# Nanobody substitutions against a Flavobacterium lipocalin-like domain-containing protein

Target, a lipocalin-like domain-containing protein from Flavobacterium: MMKKIIPIIFILLAFTSCSDDDDNTNPLIGSWKLVKTRNFVYGAADYPNKETFTDYSDKNIVYTFDGKSNLTISIDGEKEEHEYEYKLDYLSGGPSSGEPKTQLVLIDNSKWTYGISDKGEMILGKSYVDGSDLYFVRQ

Starting nanobody, numbered sequentially along its chain: QVQLVESGGALVQPGGSLRLSCAASGFTLRYNNVRWYRQAPGKEREWVAGMTYGNGETSYEDSVKGRFTISRDDARNTVYLQMNSLKPEDTAVYYCNVEPLLSYWGQGTQVTVSS

Predicted structure:
Amino acid sequence: MMKKIIPIIFILLAFTSCSDDDDNTNPLIGSWKLVKTRNFVYGAADYPNKETFTDYSDKNIVYTFDGKSNLTISIDGEKEEHEYEYKLDYLSGGPSSGEPKTQLVLIDNSKWTYGISDKGEMILGKSYVDGSDLYFVRQ
Amino acid sequence: QVQLVESGGALVQPGGSLRLSCAASGFTLRYNNVRWYRQAPGKEREWVAGMTYGNGETSYEDSVKGRFTISRDDARNTVYLQMNSLKPEDTAVYYCNVEPLLSYWGQGTQVTVSS
Repeated sequence: MMKKIIPIIFILLAFTSCSDDDDNTNPLIGSWKLVKTRNFVYGAADYPNKETFTDYSDKNIVYTFDGKSNLTISIDGEKEEHEYEYKLDYLSGGPSSGEPKTQLVLIDNSKWTYGISDKGEMILGKSYVDGSDLYFVRQ
Repeated sequence: QVQLVESGGALVQPGGSLRLSCAASGFTLRYNNVRWYRQAPGKEREWVAGMTYGNGETSYEDSVKGRFTISRDDARNTVYLQMNSLKPEDTAVYYCNVEPLLSYWGQGTQVTVSS
């Protein structure tokens, strides 16, 4: 029996056992510091879509997601309590719309797109409705 | 509970003035941009005015520039739109919007400009 075969068998069994456990660890759980936003600003009528960035890294704004659907937003140490859900769902329309489901974060039933940047930043997005995208680093 | 509630919409004659308010509860306006939008019957919702957090830079859609003034009172958690020299084409439902830390819309307040 080759040693290389044994590692492959263990990897397959381990991955199969891990993937059979549908009790997904929610990747949002923990504390995240807001570092910047990517904004769309409607200016002049002849150029309505303009992208800007706002730096929040010098502000003390922290989002804390727990495992019980609670989001605490701390702004300069003052806390606000919100509800969240991490789920695959349609961004707009419904099952008959033909659009694929995407990974969303619902905050007080408001839909945010979810992504991770190449730098490992969490991105909560509203650009799909000409809103801002929020960039976070893990605390 | 998070809410944005607009008020101050009314029926007014052309050339008149109104002041709209948008009261936020359950979250702080501080560090958020504030915006007003409007939607006339049969039209798409359009941006009217905005104010950035911090430095308070304001911007206006061309047709309201010089007539409308956006303001905010972060201590009272309230946004305002002062509307002067109102015209029939200003008739719409006016919506308050707050971004980016949270993204909320009010339910709107009706402004009707008619003789």

All structures and outcomes here are computed predictions, untested by experiment.

## Round 1: p.Tyr53Ser, p.Glu99Lys

Q: The binder's Tyr53, in CDR2, rests against target Thr54 and Tyr56, while Glu99, in CDR3, grazes target Gly131 and Ser132. What do serine and lysine do in their places?

A: The variant comes out far behind in the prediction, with no reliable binding arrangement. The lost ring, the reversed charge or both could be responsible. The starting nanobody remains the working design.

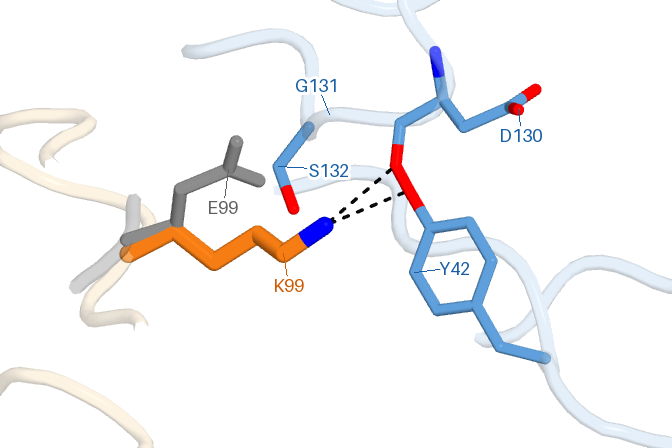
p.Glu99Lys near target Tyr42, Asp130, Gly131 and Ser132, with the old side chain gray, the new one orange and target residues blue. Throughout, dashed lines are the polar contacts of just the one model drawn; the text counts only contacts that most of the models share.

## Round 2: p.Leu102Tyr

Q: Leu102, in CDR3, lies against His82 on a target strand. How does tyrosine compare?

A: It ranks higher, and p.Leu102Tyr enters the working design. Tyr102 hydrogen-bonds to target Glu80, and binder Arg30 gains a salt bridge to target Glu78. Tyrosine probably suits this mixed surface because it offers both a hydrophobic ring and a hydroxyl that can reach the carboxylate.

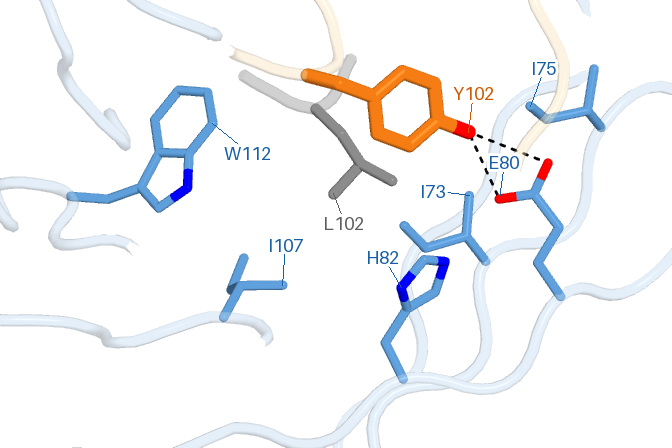
p.Leu102Tyr among target Ile73, Ile75, Glu80 and His82.

## Round 3: p.Ser59Trp, p.Pro100Val, p.Ser103Thr

Q: Ser59, in CDR2, brushes target Tyr42. In CDR3, Pro100 sits against target Thr37 and Tyr56, and Ser103 against target Lys126. What follows from changing all three?

A: Computed binding goes down, and the substitutions are dropped. The nanobody shifts: Trp59 meets target Val41 and Lys50, Val100 exchanges Tyr56 for Ser132, and Thr103 has no lasting contact. CDR1 loses bonds to target Glu78 and Glu80, which may outweigh the new packing.

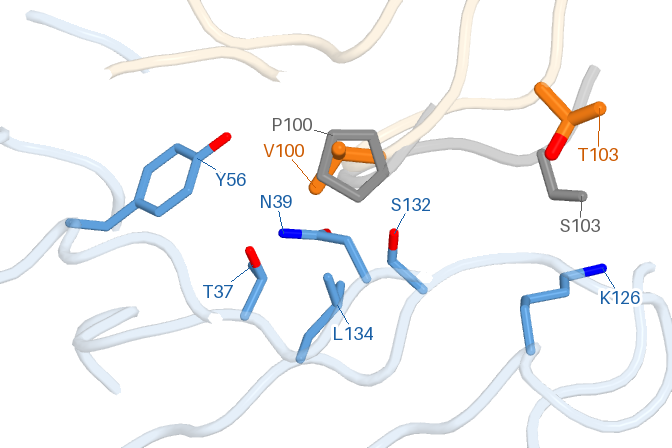
p.Pro100Val and p.Ser103Thr with target Thr37, Tyr56, Lys126 and Ser132.

## Round 4: p.Leu101Ile

Q: Leu101, in CDR3, touches target Ile61 and makes a backbone hydrogen bond to target Tyr63. Does its isomer behave differently?

A: Isoleucine ranks lower, so the working design stands. The backbone bond survives, but the side chain moves from Ile61 to target Leu34 and Tyr56. Branching nearer the backbone may fit less comfortably, though the contacts alone do not explain the drop.

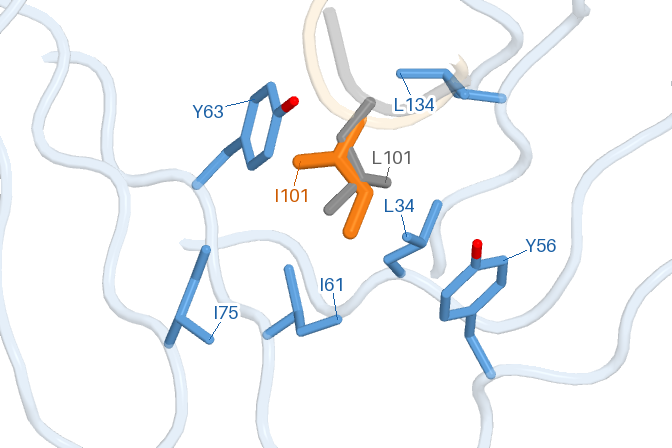
p.Leu101Ile among target Leu34, Tyr56, Ile61 and Tyr63.

## Round 5: p.Leu101Ile, p.Ser103Tyr

Q: With Leu101 against target Ile61 and Tyr63, and Ser103 against target Lys126, what happens when isoleucine at 101 is paired with tyrosine at 103?

A: Computed binding goes up sharply, and both substitutions are kept. Ile101 again meets target Leu34 and Tyr56. Tyr103 spreads over the target loop at Lys126, Val129 and Gly131, hydrogen-bonding to the Val129 backbone. Since this variant differs from round 4 only at 103, the gain points to tyrosine, whose ring probably covers surface that serine cannot reach.

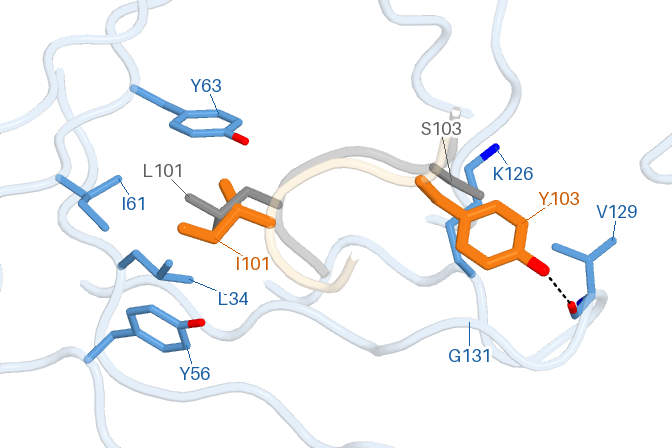
p.Leu101Ile and p.Ser103Tyr with target Leu34, Tyr56, Lys126, Val129 and Gly131.

## Round 6: p.Pro100Asp, p.Tyr103Thr

Q: Pro100 packs against target Thr37 and Tyr56, and Tyr103 covers the target's Lys126–Gly131 loop. How do aspartate and threonine fare there?

A: They rank far lower and are discarded. The nanobody moves, with Asp100 hydrogen-bonding to target Tyr56 and Ser132 and Thr103 retaining only Lys126. The new polar bonds apparently cannot replace proline's rigidity, tyrosine's coverage or both.

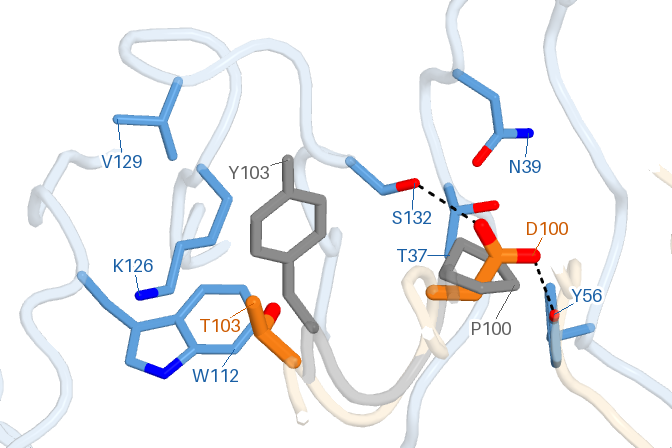
p.Pro100Asp and p.Tyr103Thr with target Tyr56, Lys126, Val129 and Ser132.

## Round 7: p.Thr52Asn, p.Tyr53Leu, p.Gly54Asp

Q: In CDR2, Thr52 and Gly54 have no stable partners, while Tyr53 leans on target Thr54 and Tyr56. What does replacing this stretch do?

A: It comes out ahead in the prediction, and all three substitutions join the working design. Asn52 and Leu53 make no persistent contact, but Asp54 forms a salt bridge with Lys59 on a target loop, and binder Tyr103 now also reaches target Trp112. The charge pairing is a plausible cause, though it is not tested alone. Tyr53's packing appears dispensable here.

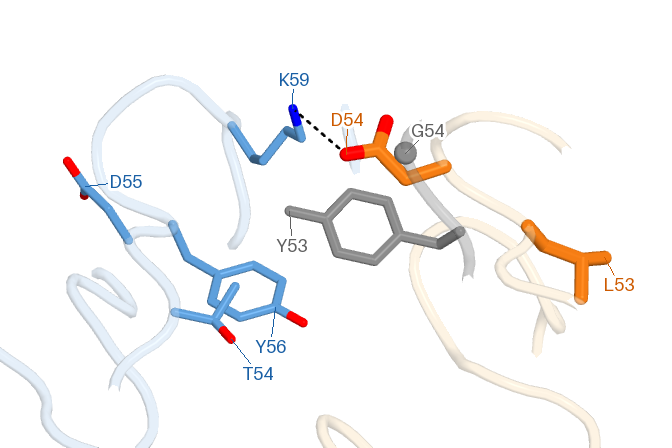
p.Tyr53Leu and p.Gly54Asp beside target Thr54, Tyr56 and Lys59.

## Round 8: p.Tyr104Lys

Q: Tyr104, at the end of CDR3, only skims target Asp108. What does a positive charge do here?

A: The prediction is essentially level, and Tyr104 stays. Lys104 settles on no target residue, suggesting that a nearby opposite charge is not enough to hold a flexible side chain at the interface's edge.

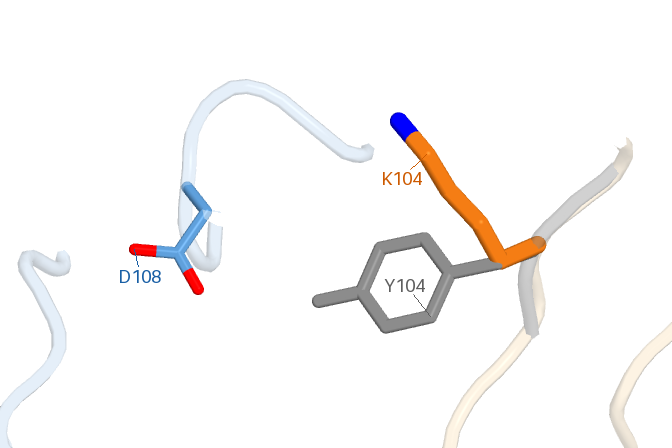
p.Tyr104Lys near target Asp108.

## Round 9: p.Leu29Ile, p.Tyr102Leu, p.Tyr103Asp

Q: Leu29, in CDR1, has no regular target contact. Tyr102 touches target Ile75 and bonds to Glu80, while Tyr103 spans target Trp112 and the Lys126–Gly131 loop. What if all three change?

A: Computed binding falls steeply, so none is kept. Ile29 remains uninvolved. Leu102 packs against target Ile73, His82, Ile107 and Trp112 but cannot bond to Glu80, and Asp103 retains only Trp112 and Lys126. Undoing the tyrosine gains of rounds 2 and 5 is the likeliest explanation.

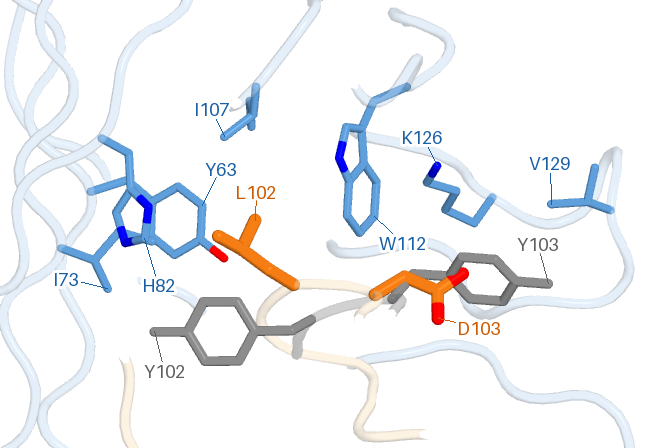
p.Tyr102Leu and p.Tyr103Asp with target Ile73, His82, Trp112 and Lys126.

## Round 10: p.Arg30Asn, p.Glu99Phe, p.Tyr103Ser

Q: Arg30, in CDR1, forms a salt bridge with target Asp76. Glu99 brushes target Tyr42, Asp130 and Gly131, and Tyr103 bonds to the target's Val129 backbone. How do asparagine, phenylalanine and serine compare?

A: Far behind is where the prediction puts them, and the working design is unchanged. Asn30 loses the salt bridge, Phe99 merely grazes target Ser132, and Ser103 touches target Trp112 and Lys126 but not Val129 or Gly131. Losses in both CDR1 and CDR3 may contribute.

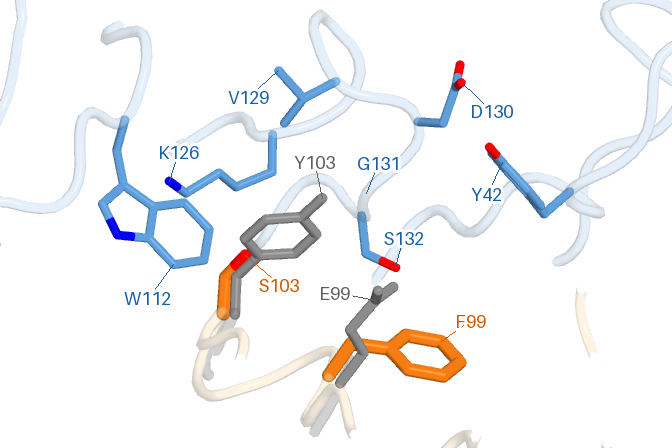
p.Tyr103Ser and p.Glu99Phe with target Trp112, Lys126, Val129 and Ser132.

## Round 11: p.Pro100Ser, p.Tyr102Leu

Q: Pro100 rests on target Thr37 and Tyr56, and Tyr102 engages target Ile75 and Glu80. What comes of serine and leucine at these positions?

A: The pair ranks much lower and is set aside. Both new residues make only glancing contacts, and Tyr102's bond to Glu80 is gone. Round 2 already favors tyrosine over leucine, so serine's share of the loss is uncertain, although it may loosen the loop.

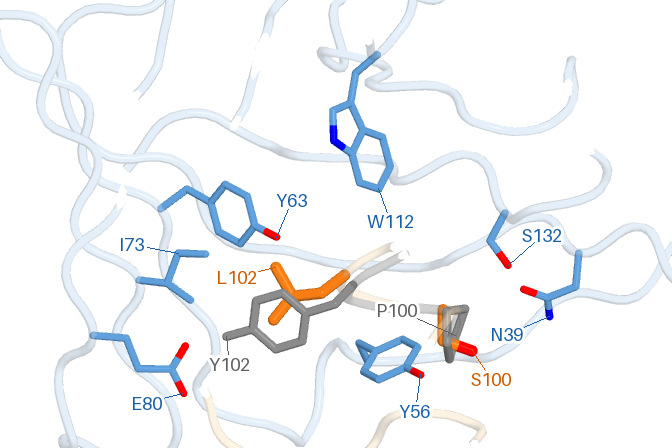
p.Pro100Ser and p.Tyr102Leu with target Tyr56, Ile73, Glu80 and Ser132.

## Round 12: p.Ile101Met, p.Tyr103Leu

Q: Ile101 lies against target Tyr56, and Tyr103 against target Trp112, Lys126, Val129 and Gly131. What do methionine and leucine do there?

A: Computed binding goes down, and neither is adopted. Met101 reaches target Ile61 and Ile75, while Leu103 holds only Lys126. Hydrophobicity alone seems insufficient at 103, since leucine lacks tyrosine's reach and hydroxyl, but methionine's effect cannot be separated out.

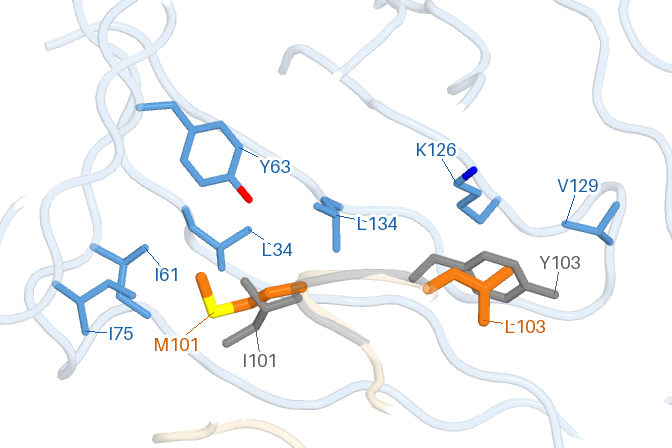
p.Ile101Met and p.Tyr103Leu with target Ile61, Ile75, Lys126 and Val129.

## Round 13: p.Tyr31Phe

Q: Tyr31, in CDR1, nestles against target Lys59, Ile75 and Asp76 and hydrogen-bonds to Asp76. What happens without its hydroxyl?

A: The ranking hardly moves, and the working design retains Tyr31. Phe31 loses Asp76 but still packs against Lys59 and Ile75, suggesting that the hydrogen bond adds little beyond what the ring provides.

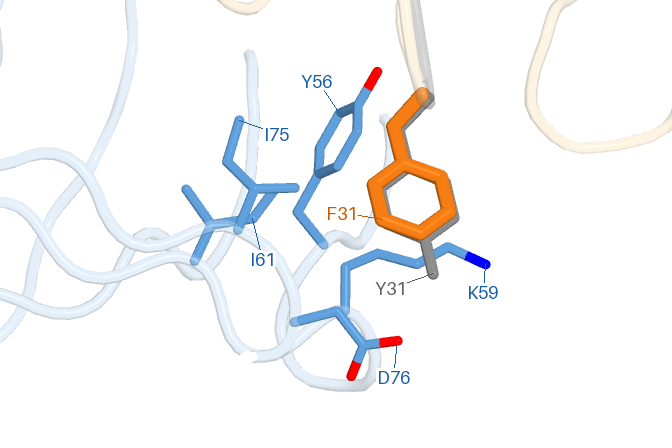
p.Tyr31Phe among target Lys59, Ile75 and Asp76.

## Round 14: p.Asp54Gly, p.Tyr103Asp

Q: Asp54 pairs with target Lys59, and Tyr103 covers target Trp112 and the Lys126–Gly131 loop. What results from glycine at 54 and aspartate at 103?

A: This variant trails far behind in the prediction and is not carried forward. Gly54 loses its partner. Asp103 forms a salt bridge with Lys126 but gives up Trp112, Val129 and Gly131. The new charge pair apparently cannot offset the combined loss of the old one and the ring.

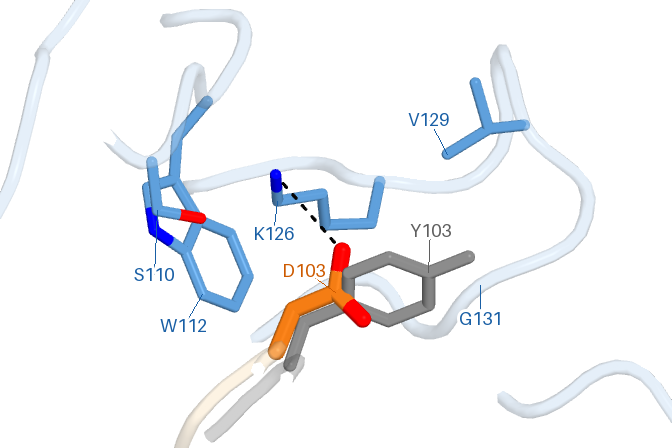
p.Tyr103Asp with target Trp112, Lys126, Val129 and Gly131.

## Round 15: p.Tyr31Ser, p.Pro100Arg

Q: Tyr31 contacts target Lys59, Ile75 and Asp76, while Pro100 contacts target Thr37 and Tyr56. How does a smaller residue at 31 fare with a larger one at 100?

A: It ranks far lower, with no dependable placement on the target, and both substitutions are dropped. Serine removes the ring, and arginine may crowd proline's site, but there are no trustworthy contacts to confirm either cause.

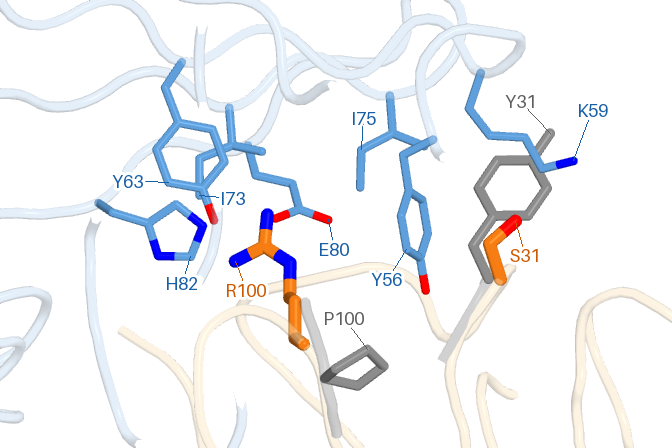
p.Pro100Arg and p.Tyr31Ser, laid onto the working design's pose, with target Tyr56, Lys59, Ile75 and Glu80.

## Round 16: p.Gly26Ala, p.Tyr31Val, p.Pro100Ser

Q: Gly26, in CDR1, skims target Glu80 and His82. Tyr31 packs around target Ile75, and Pro100 against target Thr37 and Tyr56. What do alanine, valine and serine bring?

A: Computed binding drops heavily, leaving the working design in place. Again no convincing complex emerges. This round and the previous one both remove Tyr31 and Pro100, suggesting that at least one of them helps seat the nanobody.

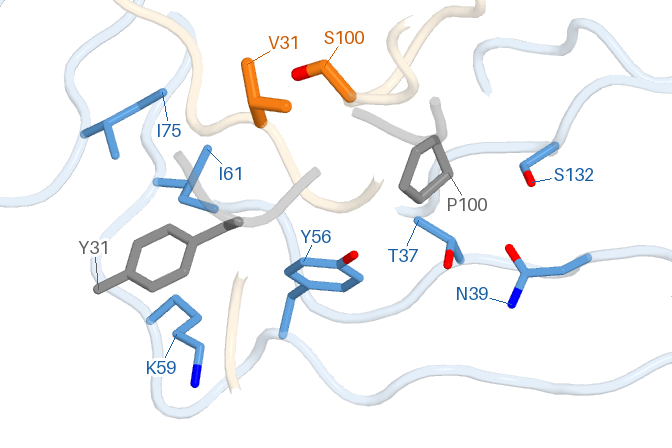
p.Tyr31Val and p.Pro100Ser, laid onto the working design's pose, with target Thr37, Tyr56, Lys59 and Ile75.

## Round 17: p.Gly26His, p.Arg30Pro, p.Asn97Gln

Q: Gly26 brushes target Glu80 and His82, Arg30 pairs with target Asp76, and Asn97, at the base of CDR3, has no steady partner. What follows from histidine, proline and glutamine?

A: The variant comes out behind in the prediction and is not kept. His26 remains peripheral, and neither Pro30 nor Gln97 holds a target residue, although binder Thr28 gains a hydrogen bond to Glu80. The lost salt bridge is a plausible cause, and proline may also distort CDR1.

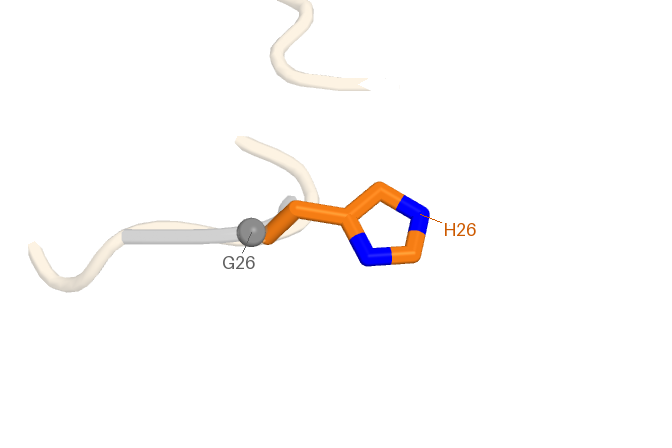
p.Gly26His, with no target residue close enough to be drawn.

## The resulting design and what the predictions favor

The best design is the working design from round 7, which ranks far above the start and has a confidently predicted interface. It carries p.Thr52Asn, p.Tyr53Leu, p.Gly54Asp, p.Leu101Ile, p.Leu102Tyr and p.Ser103Tyr.

Its sequence: QVQLVESGGALVQPGGSLRLSCAASGFTLRYNNVRWYRQAPGKEREWVAGMNLDNGETSYEDSVKGRFTISRDDARNTVYLQMNSLKPEDTAVYYCNVEPIYYYWGQGTQVTVSS

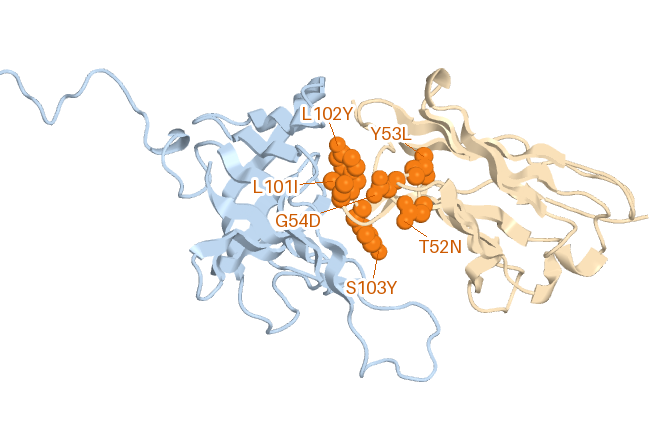
The whole final complex, with the target pale blue, the binder pale orange and side chains that differ from the start as orange spheres.

The predictions most clearly favor two tyrosines in CDR3: Tyr102 against target Ile75 and Glu80, and Tyr103 across target Trp112 and the Lys126–Gly131 loop, bonded to the Val129 backbone. Beside them, Pro100 and a hydrophobic residue at 101 meet target Tyr56. Isoleucine at 101 is not itself a demonstrated gain, as it ranks below leucine when changed alone.

In CDR1 and CDR2, the predictions favor an aromatic ring at 31, either tyrosine or phenylalanine, along with Arg30 opposite target Asp76 and Asp54 opposite target Lys59. Support for these salt bridges comes only from combined substitutions. Position 104 tolerates lysine without benefit.

The changes to avoid are leucine at 102 and smaller, nonaromatic residues at 103, even one that gains a salt bridge. Every variant that replaces Pro100 or removes the ring at 31 also ranks lower, though always alongside other substitutions.